# Changing a nanobody against the adhesin SfmF

The target was the fimbrial-like adhesin protein SfmF from Enterobacterales.

Target sequence: MNTLLKHSSLALLIMTAGYNAAMAAVNINITGRVIASPCEVNNNLSNLDVNLGQNIQASTLAAAGAGTTPTPFNLELKSCPVGTDNVKVTFTGTAAAAPQTDMYMNTGVATPLAVELSSGSTILGNNSSLTQPVLSDRSVTYALSARAVTSTGNVTTGSIAAVVQADFTYN

Starting nanobody, numbered sequentially along the chain: DVQLQASGGGSVQAGGSLRLSCVASQNLNTNVPMGWYRQVPGSQRERVALIFSAKTDYAGSVEGRFTISRDNAKNSIYLQMNNLKPEDSAVYYCRAFSPDTYWGQGTQVTVSS

Computed backbone of the complex, before any changes:
Amino acid sequence: MNTLLKHSSLALLIMTAGYNAAMAAVNINITGRVIASPCEVNNNLSNLDVNLGQNIQASTLAAAGAGTTPTPFNLELKSCPVGTDNVKVTFTGTAAAAPQTDMYMNTGVATPLAVELSSGSTILGNNSSLTQPVLSDRSVTYALSARAVTSTGNVTTGSIAAVVQADFTYN
Amino acid sequence: DVQLQASGGGSVQAGGSLRLSCVASQNLNTNVPMGWYRQVPGSQRERVALIFSAKTDYAGSVEGRFTISRDNAKNSIYLQMNNLKPEDSAVYYCRAFSPDTYWGQGTQVTVSS
Repeated sequence: MNTLLKHSSLALLIMTAGYNAAMAAVNINITGRVIASPCEVNNNLSNLDVNLGQNIQASTLAAAGAGTTPTPFNLELKSCPVGTDNVKVTFTGTAAAAPQTDMYMNTGVATPLAVELSSGSTILGNNSSLTQPVLSDRSVTYALSARAVTSTGNVTTGSIAAVVQADFTYN
Repeated sequence: DVQLQASGGGSVQAGGSLRLSCVASQNLNTNVPMGWYRQVPGSQRERVALIFSAKTDYAGSVEGRFTISRDNAKNSIYLQMNNLKPEDSAVYYCRAFSPDTYWGQGTQVTVSS
């Protein structure tokens, strides 16, 4: 009464245990990313305003290829933590129309002109970048310049405006 | 790509002097930061000196003894190392930062006591 049922039950348990044991191995994939810590950007101000001048004479922009005198300014980071070695800034904005595609579109009224962002002789158009080291005082400085430039000259009177976003990568 | 070649390493007695040179493969304007780093086996590279525009920055351990300089006509930076100490013994590397970070090959400096 009990012998055949006991042997059948034992054989069934053995087959069930065998199937479970064959599927026990798994892979554990461990990933992550270590990044450098951020600095204090622009004295914690969300905007850096650069004024090219309120009284730019139209005669300055009369000739093809003319531009205003470059206006220097600094983009400053400070209190960079130990372990942050260098900082890359990436500039983005609306590129100006050809032939000034390495400059930014003027959204002001004066036309035709574009806004040039530069560091020394390097023009910093849309998607351009610079890398600067963190100094011993834990600061980073980007020495920049901006000016208005016309490809064809004969710029009409009006305002000059461009917005350039700066994004930082800490290394 | 920018290639950097460092030279001028060697052996010197404590109190002596050496001058390191680093030549870039292309003209880098003065707004491109460049510098010297050093590494002792088993340690991370440490910054020794930086130069960019008219500004210099030194590690405290070398300030007053080392002078970084730049010759734009030769696409070169230099490290004048005076009053050398045994703890200045390391492999010295030059570095440039823009548009990306670039390293030169190392040059060995050995200071005997």

All structures and binding effects described here were computed by a model, not measured in experiments.

## Round 1: S98D

S98D, in the binder's CDR3, came out ahead in the prediction and was carried into the parent sequence. The serine had grazed target L130 and T131, whereas the aspartate made no lasting contact. The benefit may have been indirect: binder P99 now hydrogen-bonded backbone to backbone with target T131, and binder F97 traded packing on target N86 for Q132.

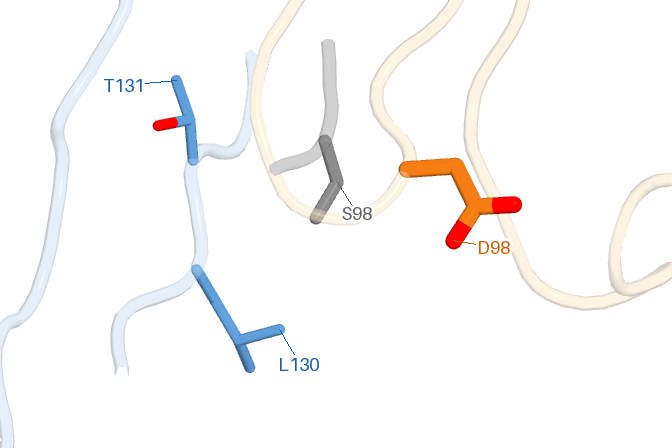
S98D beside target L130 and T131, with the old side chain gray, the new one orange and target residues blue. In every panel, a dashed line is a polar contact in that particular model; the text follows the consensus of the predictions, so the two can differ.

## Round 2: N29F

N29F, in CDR1, brought a large predicted loss. The asparagine had hydrogen-bonded to S121 in a target loop, and with phenylalanine the model could not place the binder reliably. A bulky ring unable to make that bond probably suited this polar loop poorly.

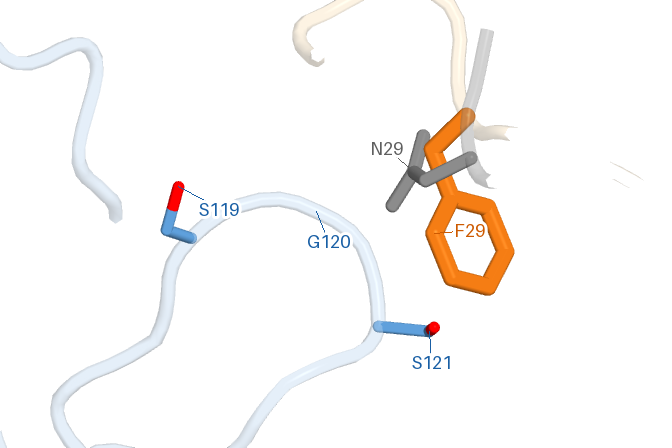
N29F with target S119, G120 and S121.

## Round 3: D57N

D57N, in CDR2, was predicted to diminish binding sharply. The aspartate had rested against target loop residue S136, hydrogen-bonding to its side chain and backbone. Asparagine is nearly the same size but neutral, and it left the binding geometry uncertain, suggesting that the carboxylate mattered.

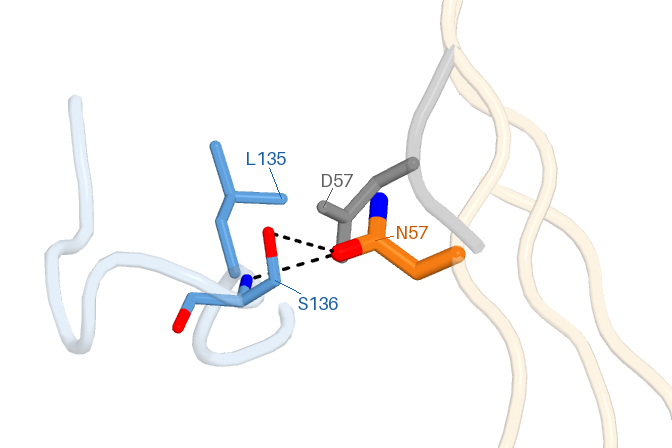
D57N near target L135 and S136.

## Round 4: L50V

L50V, also in CDR2, fell far behind in the prediction. Leucine had packed against P133 on a target strand, but the shorter valine only brushed it, and binder F97 lost its contact with target Q132. This hydrophobic contact apparently needed leucine's reach.

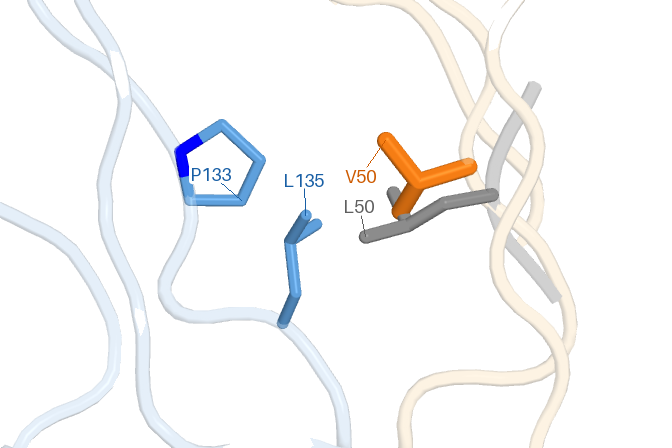
L50V with target P133 and L135.

## Round 5: L50W+R95Y

L50W+R95Y produced a large predicted loss. In the parent sequence, L50 lay against target P133 and CDR3 residue R95 formed a salt bridge with target D85. The variant had no dependable modelled arrangement. Crowding by tryptophan, removal of the positive charge, or both could have been responsible.

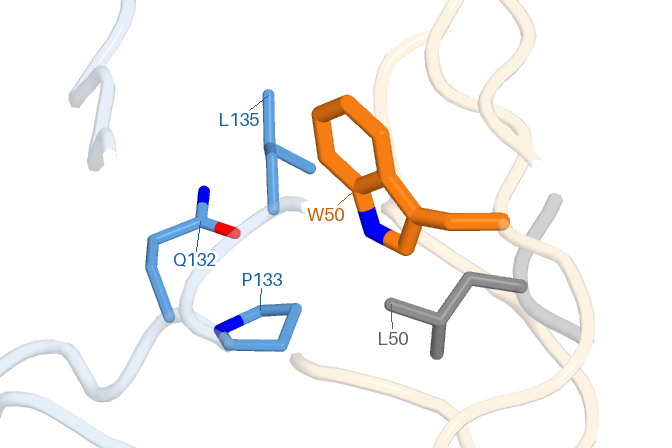
L50W among target Q132, P133 and L135.

## Round 6: D100A

D100A, in CDR3, was predicted to diminish binding greatly. The aspartate had hydrogen-bonded to target T131, which alanine's methyl group cannot do. The backbone bond from binder P99 to T131 and the packing of binder F97 on target Q132 also vanished, so D100 may have helped hold the loop against the strand.

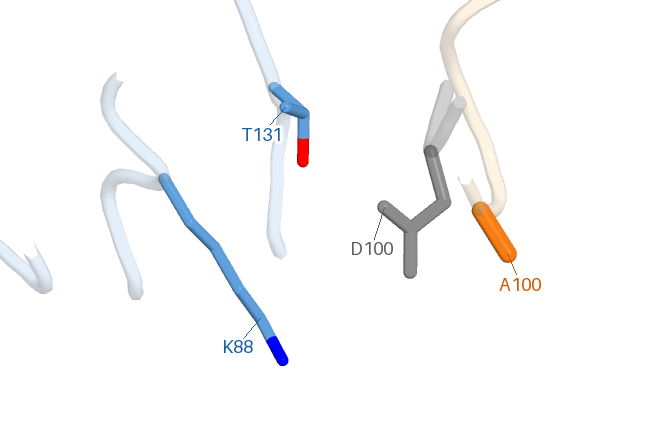
D100A with target K88 and T131.

## Round 7: K55R

K55R left the prediction essentially level, and the parent sequence kept lysine. This CDR2 residue had only skimmed target L135, and arginine skimmed L135 and T141. Exchanging one long, positive side chain for another seemed to matter little at the interface's edge.

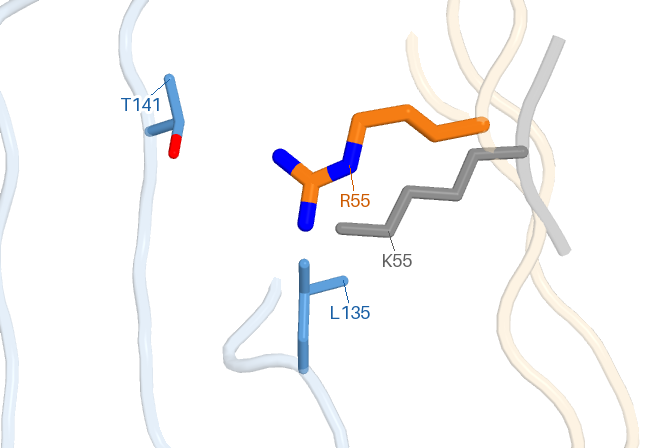
K55R near target L135 and T141.

## Round 8: F52I+D57S

With F52I+D57S, both in CDR2, the design came out far behind in the prediction. Isoleucine still packed on target L135, as phenylalanine had, but serine lost the aspartate's hydrogen bonds to target S136. The binder shifted, gaining contacts through P99 while losing others, including the salt bridge from R95 to target D85. Losing the carboxylate was a plausible cause, given round 3, though it was not isolated here.

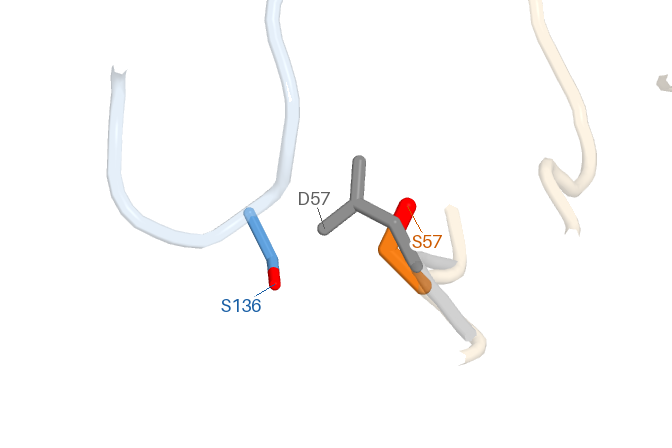
D57S at target S136, with the old binder superimposed on the new pose.

## Round 9: F52W+P99L

F52W+P99L gave a predicted loss. Tryptophan preserved the packing on target L135, and the backbone of CDR3 position 99 still hydrogen-bonded to target T131. Binder D98 gained a backbone bond to T131, and binder D100 a salt bridge with target K88. These contacts did not explain the decline, and neither change could be singled out.

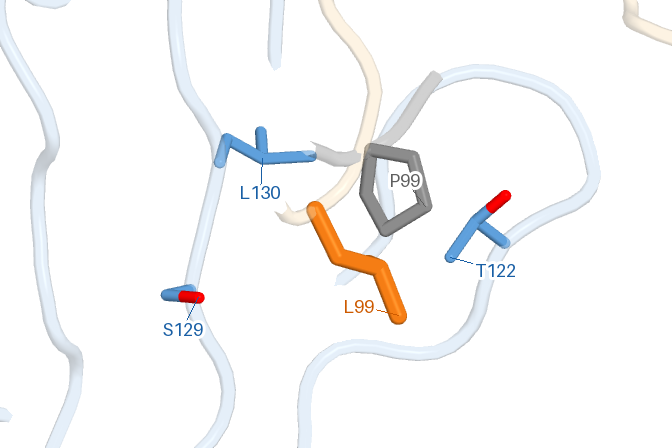
P99L with target T122, S129 and L130.

## Round 10: Y58R+D100E

Y58R+D100E was predicted to diminish binding substantially. In CDR2, tyrosine's faint contact with target S136 disappeared with arginine, and neighbouring D57 stopped packing on that serine. In CDR3, the longer glutamate formed a salt bridge with target K88 in place of aspartate's hydrogen bond to T131. Either change might have outweighed the new charge pairing.

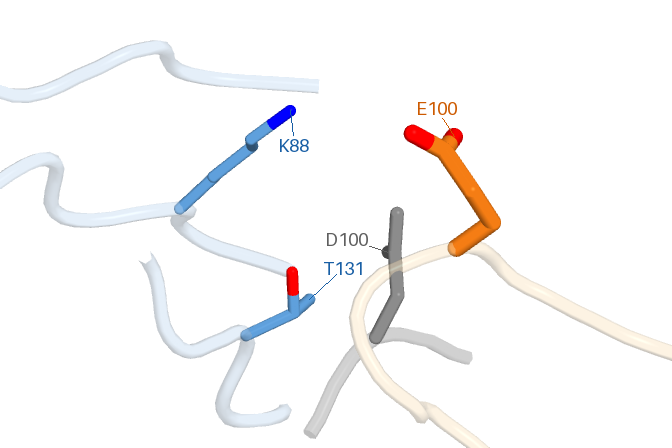
D100E beside target K88 and T131.

## Round 11: R95Y+F97L

The CDR3 pair R95Y+F97L came out behind in the prediction. Tyrosine gave up the salt bridge with target D85 and only grazed N86 and P133. Leucine kept phenylalanine's packing on target T131 and Q132 but no longer covered P133. Binder N29 gained contacts with target S119, G120 and T122, which apparently did not compensate.

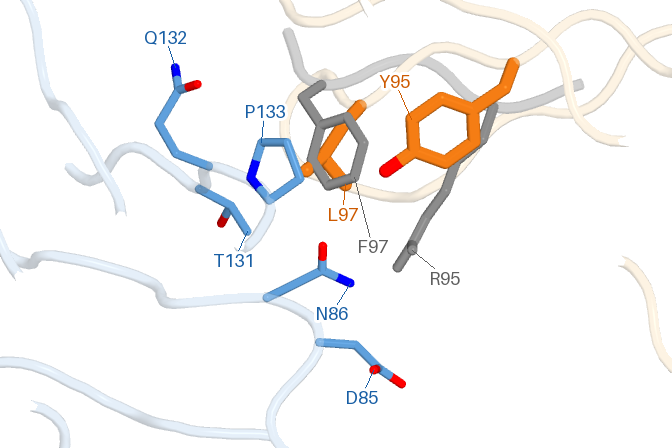
R95Y+F97L with target D85, N86, T131, Q132 and P133.

## Round 12: P99S

P99S made no appreciable difference to predicted binding and was not kept. Like proline, serine hydrogen-bonded to target T131 through its backbone. As in round 9, binder D98 gained a backbone bond to T131 and binder D100 paired with target K88. Proline's rigid ring thus appeared dispensable, although the rearrangement brought no net benefit.

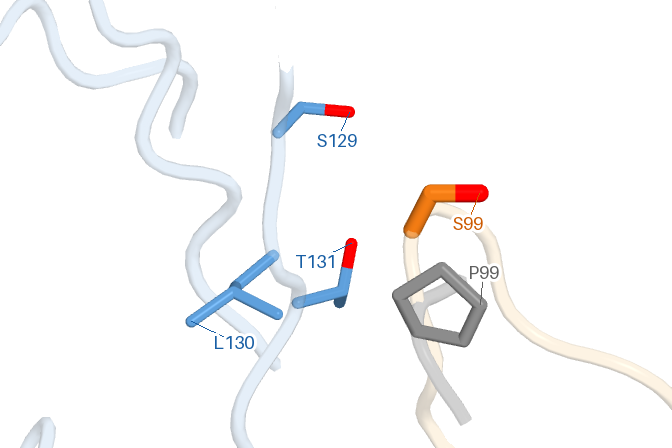
P99S alongside target S129, L130 and T131.

## Round 13: P33F+D57Y

A large predicted loss followed P33F+D57Y. P33, in CDR1, had nestled against target Q132 and P133, while D57 had hydrogen-bonded to target S136. With two aromatic rings in their place, the model found no convincing complex. Added bulk and the missing carboxylate were both possible causes.

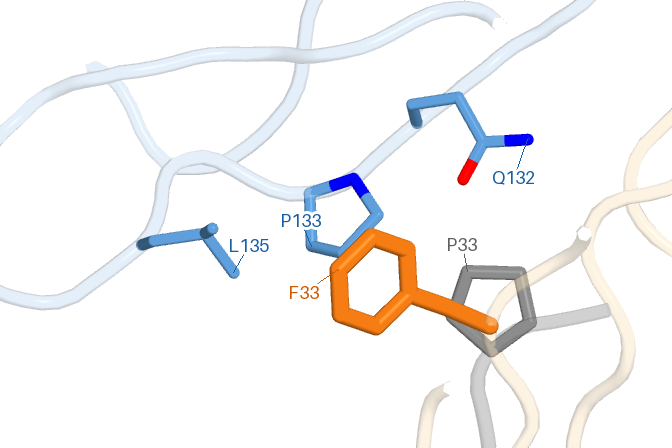
P33F with target Q132, P133 and L135.

## Round 14: F52Y+T101V

F52Y+T101V landed well behind in the prediction. Tyrosine packed on target L135 as phenylalanine had. In CDR3, valine retained threonine's light touch on target T131 and also brushed N86, while binder F97 moved from target Q132 to N86. One change added a hydroxyl and the other removed one, but the modest contact differences did not account for so large a drop.

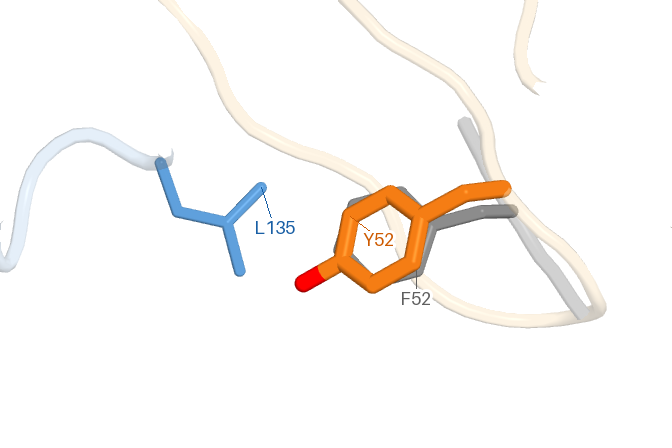
F52Y against target L135.

## Round 15: A54D+D57E

A54D+D57E, both in CDR2, was predicted to boost binding, and the pair joined the parent sequence. Position 54 made no persistent target contact before or after. Glutamate at 57 kept the hydrogen bonds to target S136 and, being one carbon longer, also packed on L135. Binder framework residue Y37 gained contacts with target D85, and binder F97 with N86. Extra reach with the charge retained was a plausible explanation, but neither change was tested alone.

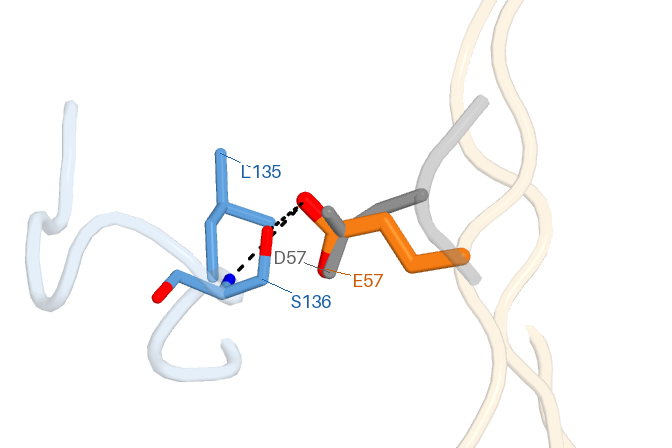
D57E with target L135 and S136.

## Round 16: P99D

P99D delivered a predicted gain and was carried forward. Proline had packed on target T122 and bonded to the backbone of T131; the aspartate's backbone hydrogen-bonded to both S129 and T131. Binder D98 gained a backbone bond to T131 and binder D100 a salt bridge with target K88, while binder Y37 lost its contacts with D85.

Those D98 and D100 contacts had also appeared with leucine and serine at 99, without improvement. The additional S129 bond or the negative charge may therefore have made the difference.

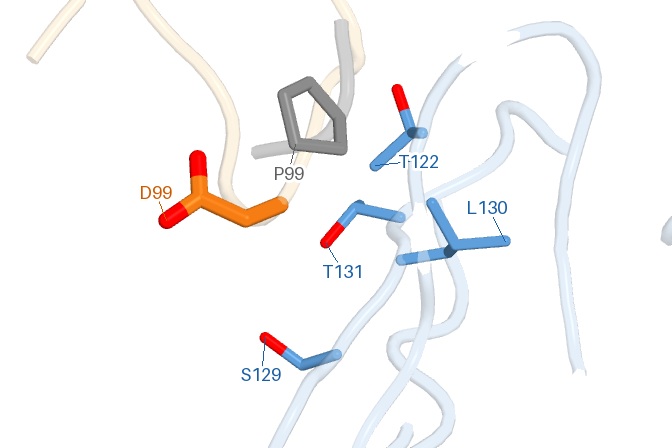
P99D with target T122, S129, L130 and T131.

## Round 17: L50A

L50A caused a large predicted loss. Alanine removed most of the side chain that had packed on target P133, and the binder's placement became unreliable. Together with the valine result, this suggested that position 50 needed enough hydrophobic bulk to meet the proline.

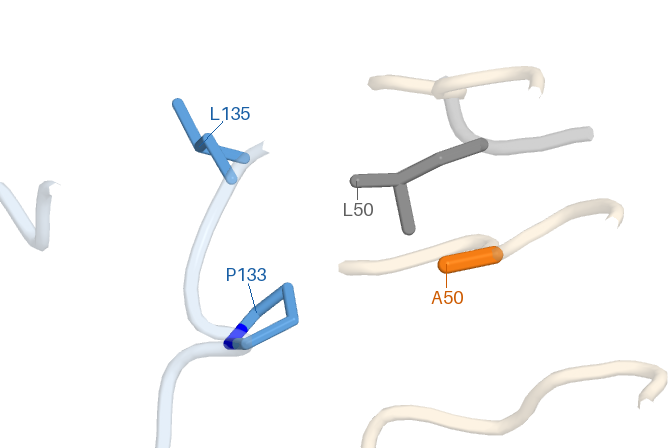
L50A near target P133 and L135.

## The resulting design

The best design came from round 16 and carried A54D+D57E+S98D+P99D. It came out far ahead of the starting nanobody in the prediction, with a confidently modelled interface.

Final sequence: DVQLQASGGGSVQAGGSLRLSCVASQNLNTNVPMGWYRQVPGSQRERVALIFSDKTEYAGSVEGRFTISRDNAKNSIYLQMNNLKPEDSAVYYCRAFDDDTYWGQGTQVTVSS

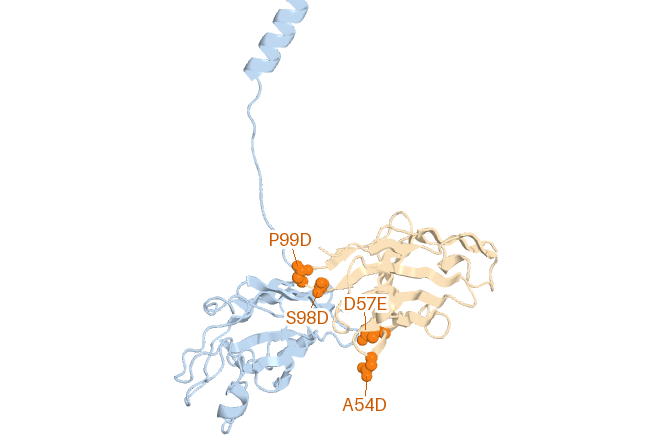
The whole final complex, with the target pale blue, the binder pale orange and side chains differing from the start as orange spheres.

## What SfmF wants from a binder

The predictions favored nonpolar packing along target Q132, P133 and L135, supplied by binder P33, L50, F52 and F97. Leucine at 50 had the clearest support, since both smaller replacements fared badly. The other three were changed only in pairs, leaving their individual requirements less certain.

Around that patch, the model favored polar and charged partners. Binder position 57 did best with a carboxylate at target S136, and N29 hydrogen-bonded to the target's S119–T122 stretch. Binder R95 and framework R47 paired with target D85. In CDR3, aspartates at 98 and 99 offered backbone bonds to the target's S129–T131 strand, while D100 paired with K88.

The predictions argued against shrinking L50, neutralizing position 57 or 100, and placing a large hydrophobic ring at 29. They also gave no reason to chase contacts for their own sake, since several variants gained hydrogen bonds or a salt bridge and still fell behind.